# Antibody side chains at a site on ribosomal protein L7/L12

How does an antibody grip a surface where greasy helical side chains lie beside exposed backbone and positively charged loop residues? That is the problem posed by this site on 50S ribosomal protein L7/L12 from Bombilactobacillus.

The target sequence, possibly a single domain: MNKQQILNLLGLAYKAHCVISGQDLVLKSLKQRQVEFVFLASDLSTTFLKKITSILDQYQVSFTTDFSQAELSQAIGRLRKTIAITDQGFAKRFKELTMIN

The starting antibody Fv: VH: QVQLVQSGAEVKKPGASVKVSCKGSGYTFTLYFIHWVRQAPGQRLEWIGEILDPNIYTKYNQKFKGRVTLTVDISASTAYMELSSLRSEDTAVYYCARTSGDPNIRAFDIWGQGTLVTVSS VL: DVVMTQSPLSLPVTPGEPASISCRSSQSLVDRDGDNYLNWYLQKPGQSPQLLIYGASNRFSGVPDRFSGSGSGTDFTLKISRVEAEDVGVYYCMQDYQRPYTFGQGTKVEIK

Structure prediction before any mutation:
């Protein structure tokens, strides 16, 4: 897994308006089936991680916890803990990159 | 030097197709969007679409959807714009442009030199 | 589509004097974080467009400090504090807030 390659691609997805962030907006968009992949900061609280991963599993949305809040925030130039990808093309590529060992 | 170099001017008849190339050099081509923009004589700039990688991301201005196809040859670091069913109104200079490499800038920092496409009956 | 309207469309100036160009959008271009999705480009005679200002007010690298951008939401201004001969050309505002991305009509700045 090349973390810098994934973070660069995340920055591009953000520039393309293919990113939604913020807990409430991500959950709303997930219920509307607009979410294709999720970055969850590795340093989120256990309580929130348990809640959000349960919901993501319910909607069958893939996610990664491989990146810290600092790494995610630097990639998009904003302080963010939860980043949802709304574009199927970007999401497919993120799934490929995050699942390679 | 980072640059985008486009193919030469084209003269076409109505109903034909044109394919304009845009070769990137001096940077890692696949890490940047390529946008296509045209400018008809005396008219404003008009956004046509954007592409990153044909297997990841392409978006079109709906005005041109059905007549325009954007593609990329990654091994040649070259983007292409093909416009079909040409009309005289398609006479314009066609530009490619890339987004800035700065994560805080969405704007186009490098533009190709432009390709004049003339459609005459 | 977001309509971008520039004023004036033609702007003859005397060298050394200020110039001001207005750009208005039909919809707000500011996001929830306060970022404005408005850029300014200059197209000098016979050249491709070049980036001057991004995010309404941020000067792109290498752009002289006589250029400044301001405004938020729907009303934006580009100012040139002292016009030089090299500043002639057509100035375009552009929104990259929502697709399709759209440009203003252009403002032709020329020396009188």
């Amino acid at each position: 897994m090349n973390k810098q390659q994934i973070l660069n691609l995340l920055g591009l997805a953000y520039k393309a308006h293919c990113v939604i962030s913020g807990q409430d907006l991500v959950l709303k968009s997930l219920k509307q089936r607009q979410v294709e992949f999720v970055f969850l900061a590795s340093d989120l609280s256990t309580t929130f991680l348990k809640k959000i991963t349960s919901i993501l599993d319910q909607y069958q949305v893939s996610f990664t916890t491989d990146f810290s809040q600092a790494e995610l925030s630097q990639a998009i130039g904003r302080l963010r803990k939860t980043i949802a990808i709304t574009d199927q093309g970007f999401a497919k590529r993120f799934k490929e990159l995050t699942m390679i060992n | 030097q980072v640059q985008l170099v486009q193919s030469g001017a084209e003269v076409k008849k109505p109903g034909a197709s044109v394919k304009v190339s845009c070769k990137g050099s001096g940077y890692t081509f696949t890490l940047y969007f390529i946008h296509w923009v045209r400018q008809a004589p005396g008219q404003r700039l008009e956004w046509i679409g954007e592409i990153l990688d044909p297997n990841i991301y392409t978006k079109y201005n709906q005005k041109f959807k059905g007549r325009v196809t954007l593609t990329v040859d990654i091994s040649a670091s070259t983007a292409y714009m093909e416009l079909s069913s040409l009309r005289s109104e398609d006479t314009a200079v066609y530009y490619c442009a890339r987004t800035s490499g700065d994560p805080n800038i969405r704007a186009f920092d490098i533009w190709g030199q432009g390709t004049l496409v003339t459609v005459s009956s | 589509d977001v309509v971008m309207t520039q004023s004036p469309l033609s702007l003859p100036v005397t060298p050394g004097e200020p110039a001001s160009i207005s750009c208005r959008s039909s919809q707000s271009l500011v996001d929830r974080d306060g970022d404005n999705y408005l850029n300014w480009y200059l197209q000098k005679p016979g050249q491709s467009p070049q980036l001057l200002i991004y995010g309404a007010s941020n000067r792109f690298s290498g752009v002289p400090d006589r250029f400044s951008g301001s405004g938020s939401g729907t009303d934006f201004t580009l100012k040139i504090s002292r016009v030089e001969a090299e500043d002639v050309g057509v100035y375009y505002c552009m929104q990259d807030y929502q697709r399709p991305y759209t440009f203003g009509q252009g403002t032709k700045v020329e020396i009188k």

Numbering runs sequentially along each chain shown. Every structure and every effect on binding here is a computational prediction, not a measurement. Each variant is made from the template, the best design so far, and compared with it.

## Heavy-chain R106H

In CDR-H3, R106 lies against target Y14, K15 and H17 and hydrogen-bonds to the Y14 and K15 backbone. Which direction does binding move with histidine here?

Predicted binding stays about flat, and the template is unchanged. Histidine only grazes target Y14 and K15. Relief of the repulsion between the old arginine and target R78 may offset the lost contacts.

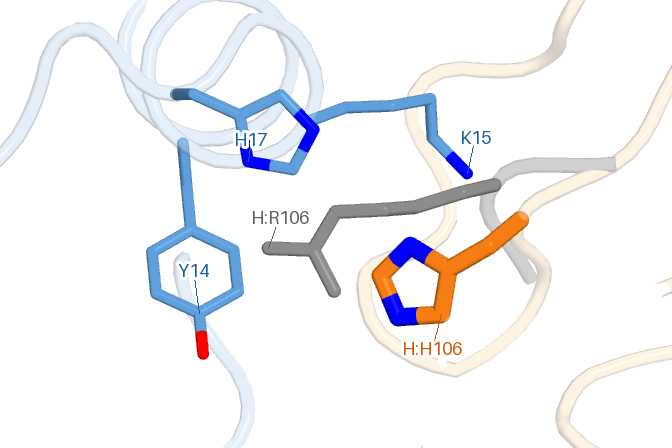
Heavy-chain R106H, with the old side chain gray, the new one orange and target Y14, K15 and H17 blue. In every panel, a dashed line is a polar contact in that particular model; the text follows the consensus of the predictions, so the two can differ.

## Heavy-chain Y57I + light-chain R99I

Heavy-chain Y57 in CDR-H2 rests on target A16, C18, D87 and F90, while light-chain R99 in CDR-L3 hydrogen-bonds to the A16 backbone. Do two isoleucines improve binding?

No, predicted binding is worse, and neither is kept. Heavy-chain I57 retains only target F90, and light-chain I99 has no lasting contact. The shorter side chains probably lack reach, though either swap could be responsible.

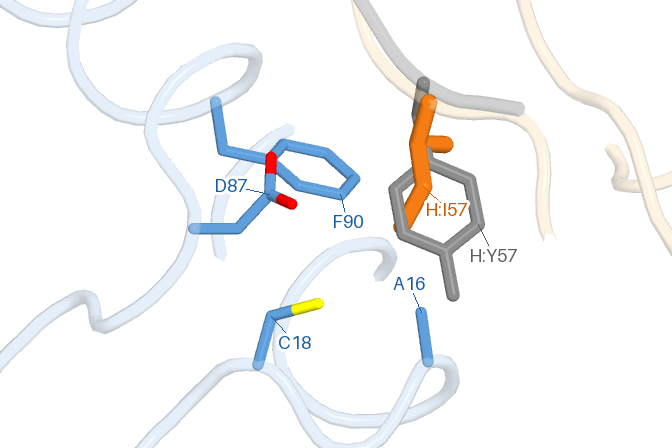
Heavy-chain Y57I beside target A16, C18, D87 and F90.

## Light-chain D33E

D33 in CDR-L1 forms salt bridges with target R78 and R80. Is glutamate good or bad for binding?

Neither, by prediction, so aspartate stays. Glutamate makes the same bridges, suggesting that the flexible arginines accommodate a longer acid.

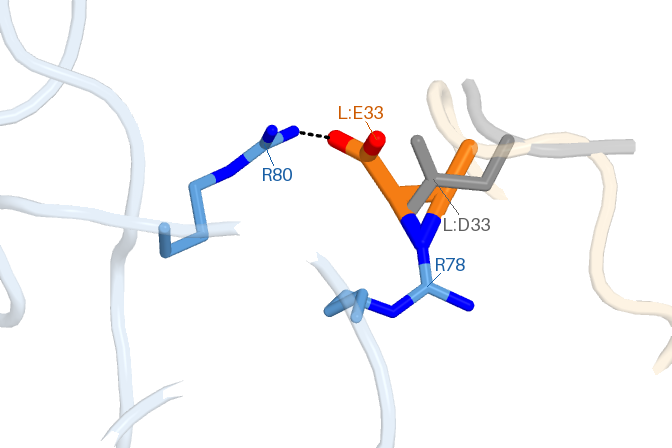
Light-chain D33E with target R78 and R80.

## Heavy-chain I105V

I105 in CDR-H3 hydrogen-bonds through its backbone to target K15. Which binds more tightly, the valine variant or the template?

The variant is predicted to, and it becomes the template. Valine has no steady contact itself, but its loop rearranges. Backbone bonds from heavy-chain residues 100, 102 and 105 to target K15 disappear, while heavy-chain T99 meets that lysine and heavy-chain P103 meets target I76 and G77. The smaller side chain may let the loop settle more comfortably.

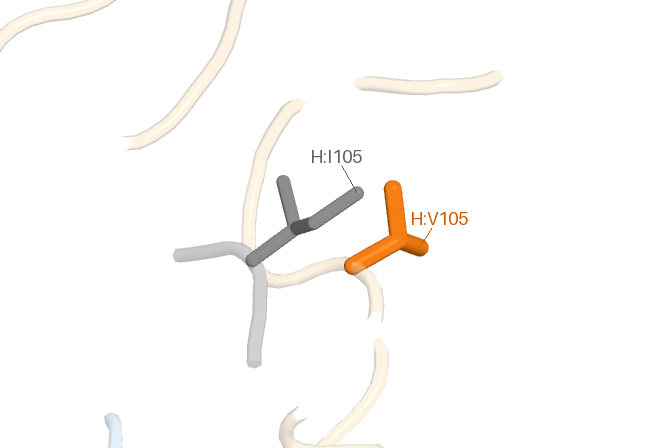
Heavy-chain I105V, with no target residue near enough to draw.

## Light-chain D35L

D35 in CDR-L1 forms a salt bridge with target R78. Which way does leucine move binding?

Downward, in the prediction, so the swap is dropped. Leucine still touches target R78, but nonpolar contact is probably a poor substitute for pairing opposite charges.

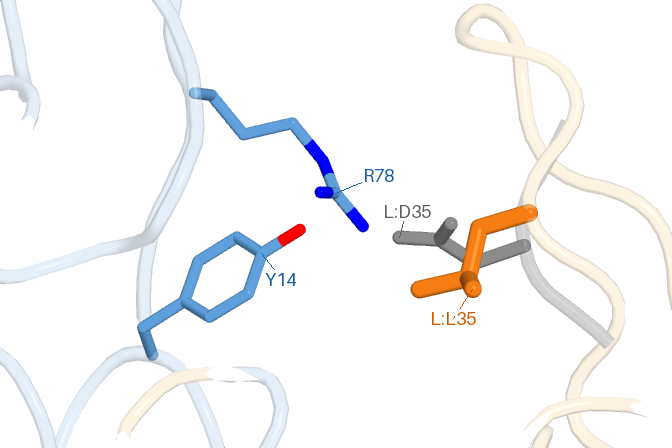
Light-chain D35L near target Y14 and R78.

## Heavy-chain R106F

In the current template, R106 rests against target Y14 and K15, hydrogen-bonds through its own backbone to K15, and bonds to the backbone of target A75 and I76. Does phenylalanine bind better?

No, predicted binding is far worse, and arginine stays. The variant cannot be placed reliably on the target, so its contacts are unknown. One possibility is that this position needs a side chain that donates hydrogen bonds, as arginine and histidine can.

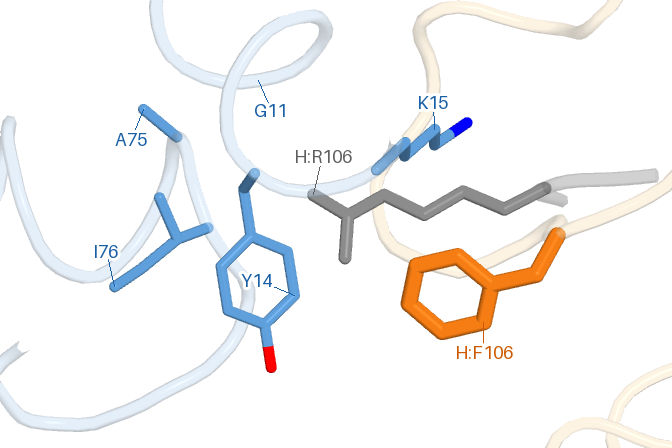
Heavy-chain R106F with target G11, Y14, K15, A75 and I76.

## Heavy-chain I56K

I56 in CDR-H2 sits against target F90 and R93. Is lysine good or bad here?

Bad for predicted binding, so the template stands. Lysine finds no stable partner, and neighbouring heavy-chain Y57 loses its packing against target A16. A positive charge probably fits poorly beside an aromatic ring and an arginine.

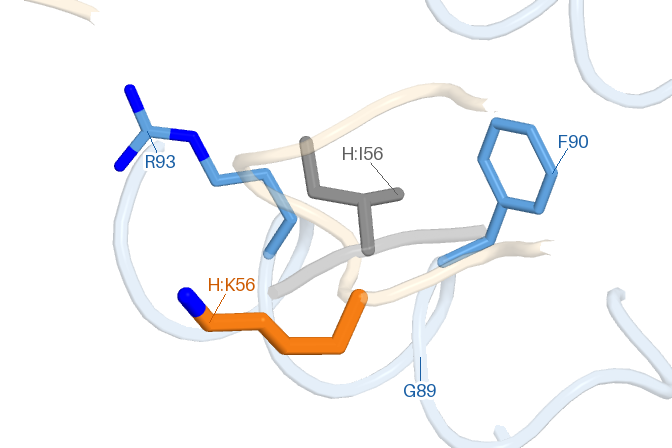
Heavy-chain I56K beside target G89, F90 and R93.

## Heavy-chain R106D

R106 again spans target Y14, K15 and the backbone of A75 and I76. Which holds the target more tightly, the aspartate variant or the template?

The template does, by a wide predicted margin. No trustworthy bound arrangement emerges for the variant. Aspartate is short and cannot donate hydrogen bonds to backbone carbonyls, which may explain the loss.

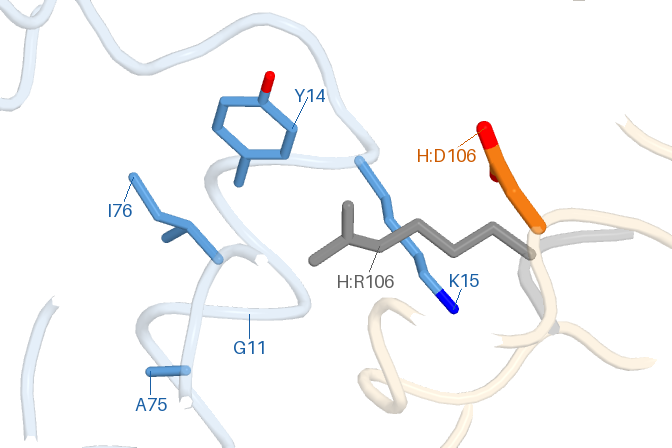
Heavy-chain R106D with target G11, Y14, K15, A75 and I76.

## Light-chain D35R

D35 pairs its negative charge with target R78. Where does binding go with arginine in its place?

Sharply downward, as computed, so aspartate remains. Two positive charges now sit close together, and heavy-chain R106 loses its hydrogen bonds to target K15, A75 and I76. Repulsion plausibly explains why reversing the charge costs more than removing it with leucine.

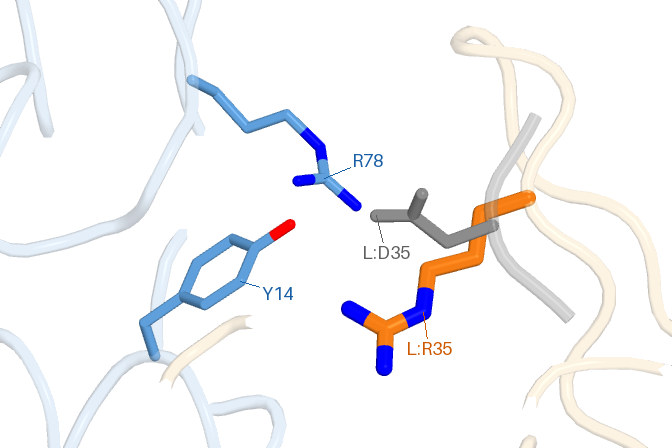
Light-chain D35R near target Y14 and R78.

## Light-chain Y97F

Y97 in CDR-L3 hydrogen-bonds through its backbone to target H17. Does phenylalanine strengthen binding?

No, predicted binding stays about the same, and tyrosine is retained. The backbone bond survives, so the hydroxyl appears dispensable.

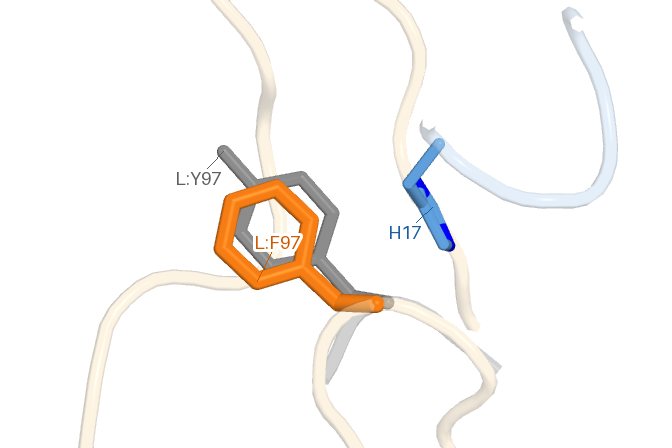
Light-chain Y97F beside target H17.

## Heavy-chain L31N

L31 in CDR-H1 leans on target N8, in a helix. Is asparagine good or bad for binding?

Good, by prediction, and this variant becomes the template. Asparagine leans on the same residue, so the contacts do not explain the gain. A polar amide may simply suit its polar neighbour better.

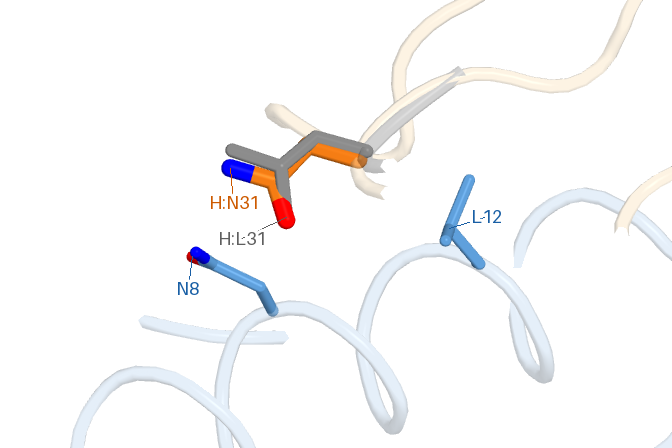
Heavy-chain L31N with target N8 and L12.

## Heavy-chain N104G

N104 in CDR-H3 makes no persistent contact with the target. Which binds more tightly, the glycine variant or the template?

The template is predicted to, and it stays. Glycine gains a backbone-to-backbone hydrogen bond with target I76, but heavy-chain Y57, T99 and P103 lose their packing against target D87, K15 and A75, respectively. Added loop flexibility may outweigh the new bonding.

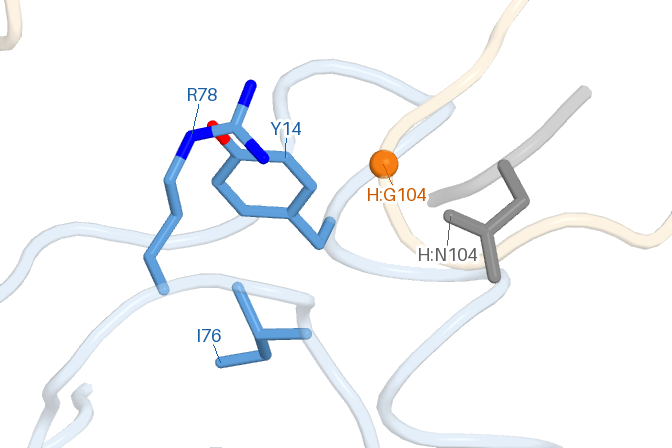
Heavy-chain N104G near target Y14, I76 and R78, with the old binder laid onto the new pose.

## Heavy-chain Y32H

Y32 in CDR-H1 just brushes target L12. In which direction does histidine move binding?

Downward, as modelled, so tyrosine stays. Histidine brushes the same residue, but heavy-chain N31 loses its packing against target N8, and CDR-H3 contacts shift. Tyrosine may help by supporting the surrounding loops.

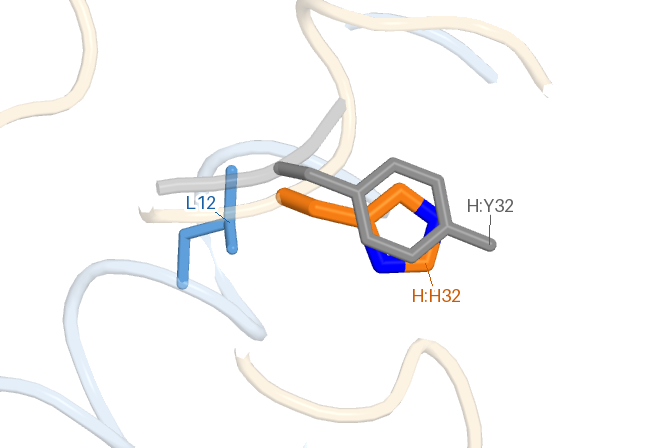
Heavy-chain Y32H beside target L12.

## Heavy-chain D102I + light-chain R99Y

Heavy-chain D102 in CDR-H3 has no regular partner on the target, while light-chain R99 hydrogen-bonds to the backbone of target A16. Does this pair of swaps improve binding?

Yes, predicted binding goes up, and both enter the template. Light-chain Y99 keeps the hydrogen bond and adds packing against target A16 and H17. The backbones of heavy-chain S100, I102 and V105 bond to target K15. The added ring and the adjusted loop may both help, but their shares cannot be separated.

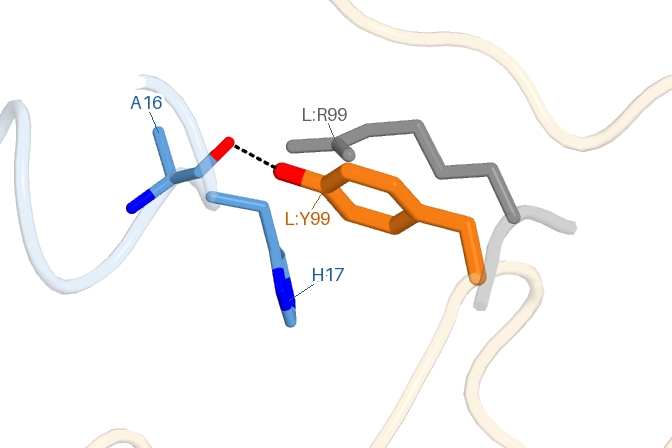
Light-chain R99Y with target A16 and H17.

## Heavy-chain I102T + light-chain Y99R

Heavy-chain I102 bonds through its backbone to target K15, and light-chain Y99 covers target A16 and H17 while bonding to the A16 backbone. Are threonine and arginine together good or bad?

Very bad for predicted binding, so the template holds. Those hydrogen bonds persist, but the tyrosine's packing vanishes and heavy-chain Y57 no longer rests on target D87. Lost nonpolar contact is a plausible cause, though neither swap is tested alone.

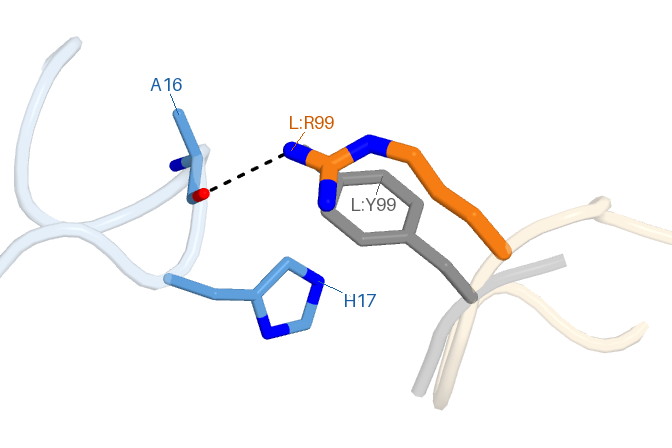
Light-chain Y99R with target A16 and H17.

## The resulting design

The best design overall carries heavy-chain L31N + D102I + I105V and light-chain R99Y. It is predicted to bind far better than the start, and its interface is modelled with confidence.

Its sequence: VH: QVQLVQSGAEVKKPGASVKVSCKGSGYTFTNYFIHWVRQAPGQRLEWIGEILDPNIYTKYNQKFKGRVTLTVDISASTAYMELSSLRSEDTAVYYCARTSGIPNVRAFDIWGQGTLVTVSS VL: DVVMTQSPLSLPVTPGEPASISCRSSQSLVDRDGDNYLNWYLQKPGQSPQLLIYGASNRFSGVPDRFSGSGSGTDFTLKISRVEAEDVGVYYCMQDYQYPYTFGQGTKVEIK

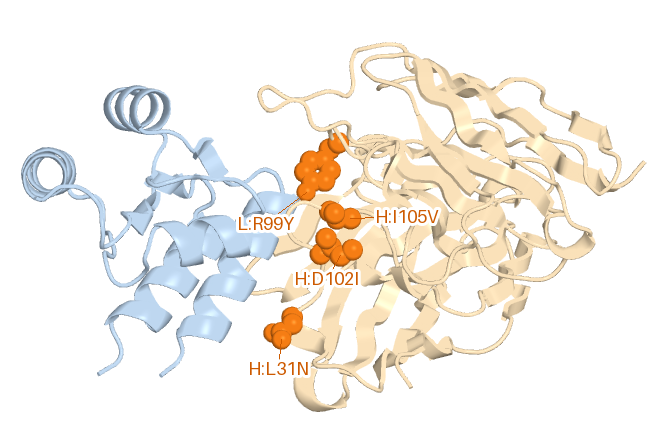
The whole final complex, with the target pale blue, the binder pale orange and side chains that differ from the start as orange spheres.

## What this target wants from a binder

The predictions favor acids in CDR-L1 facing target R78 and R80. Light-chain 33 accepts either aspartate or glutamate, while light-chain 35 prefers aspartate to leucine and especially to arginine.

Around target L12, A16 and F90, they favor nonpolar and aromatic side chains, supplied by heavy-chain I56 and Y57 and the untested F33 and L52. Tyrosine at light-chain 99, against target A16 and H17, is favored together with isoleucine at heavy-chain 102. Asparagine suits heavy-chain 31, where it hydrogen-bonds to target N8 in the final model.

Target K15 is held largely by CDR-H3 backbone, so loop shape appears to matter. The predictions favor valine at heavy-chain 105 and a hydrogen-bond donor at 106, where arginine is kept and histidine is tolerated in the starting design. On the heavy chain, they argue against phenylalanine or aspartate at 106, lysine at 56, glycine at 104 and histidine at 32.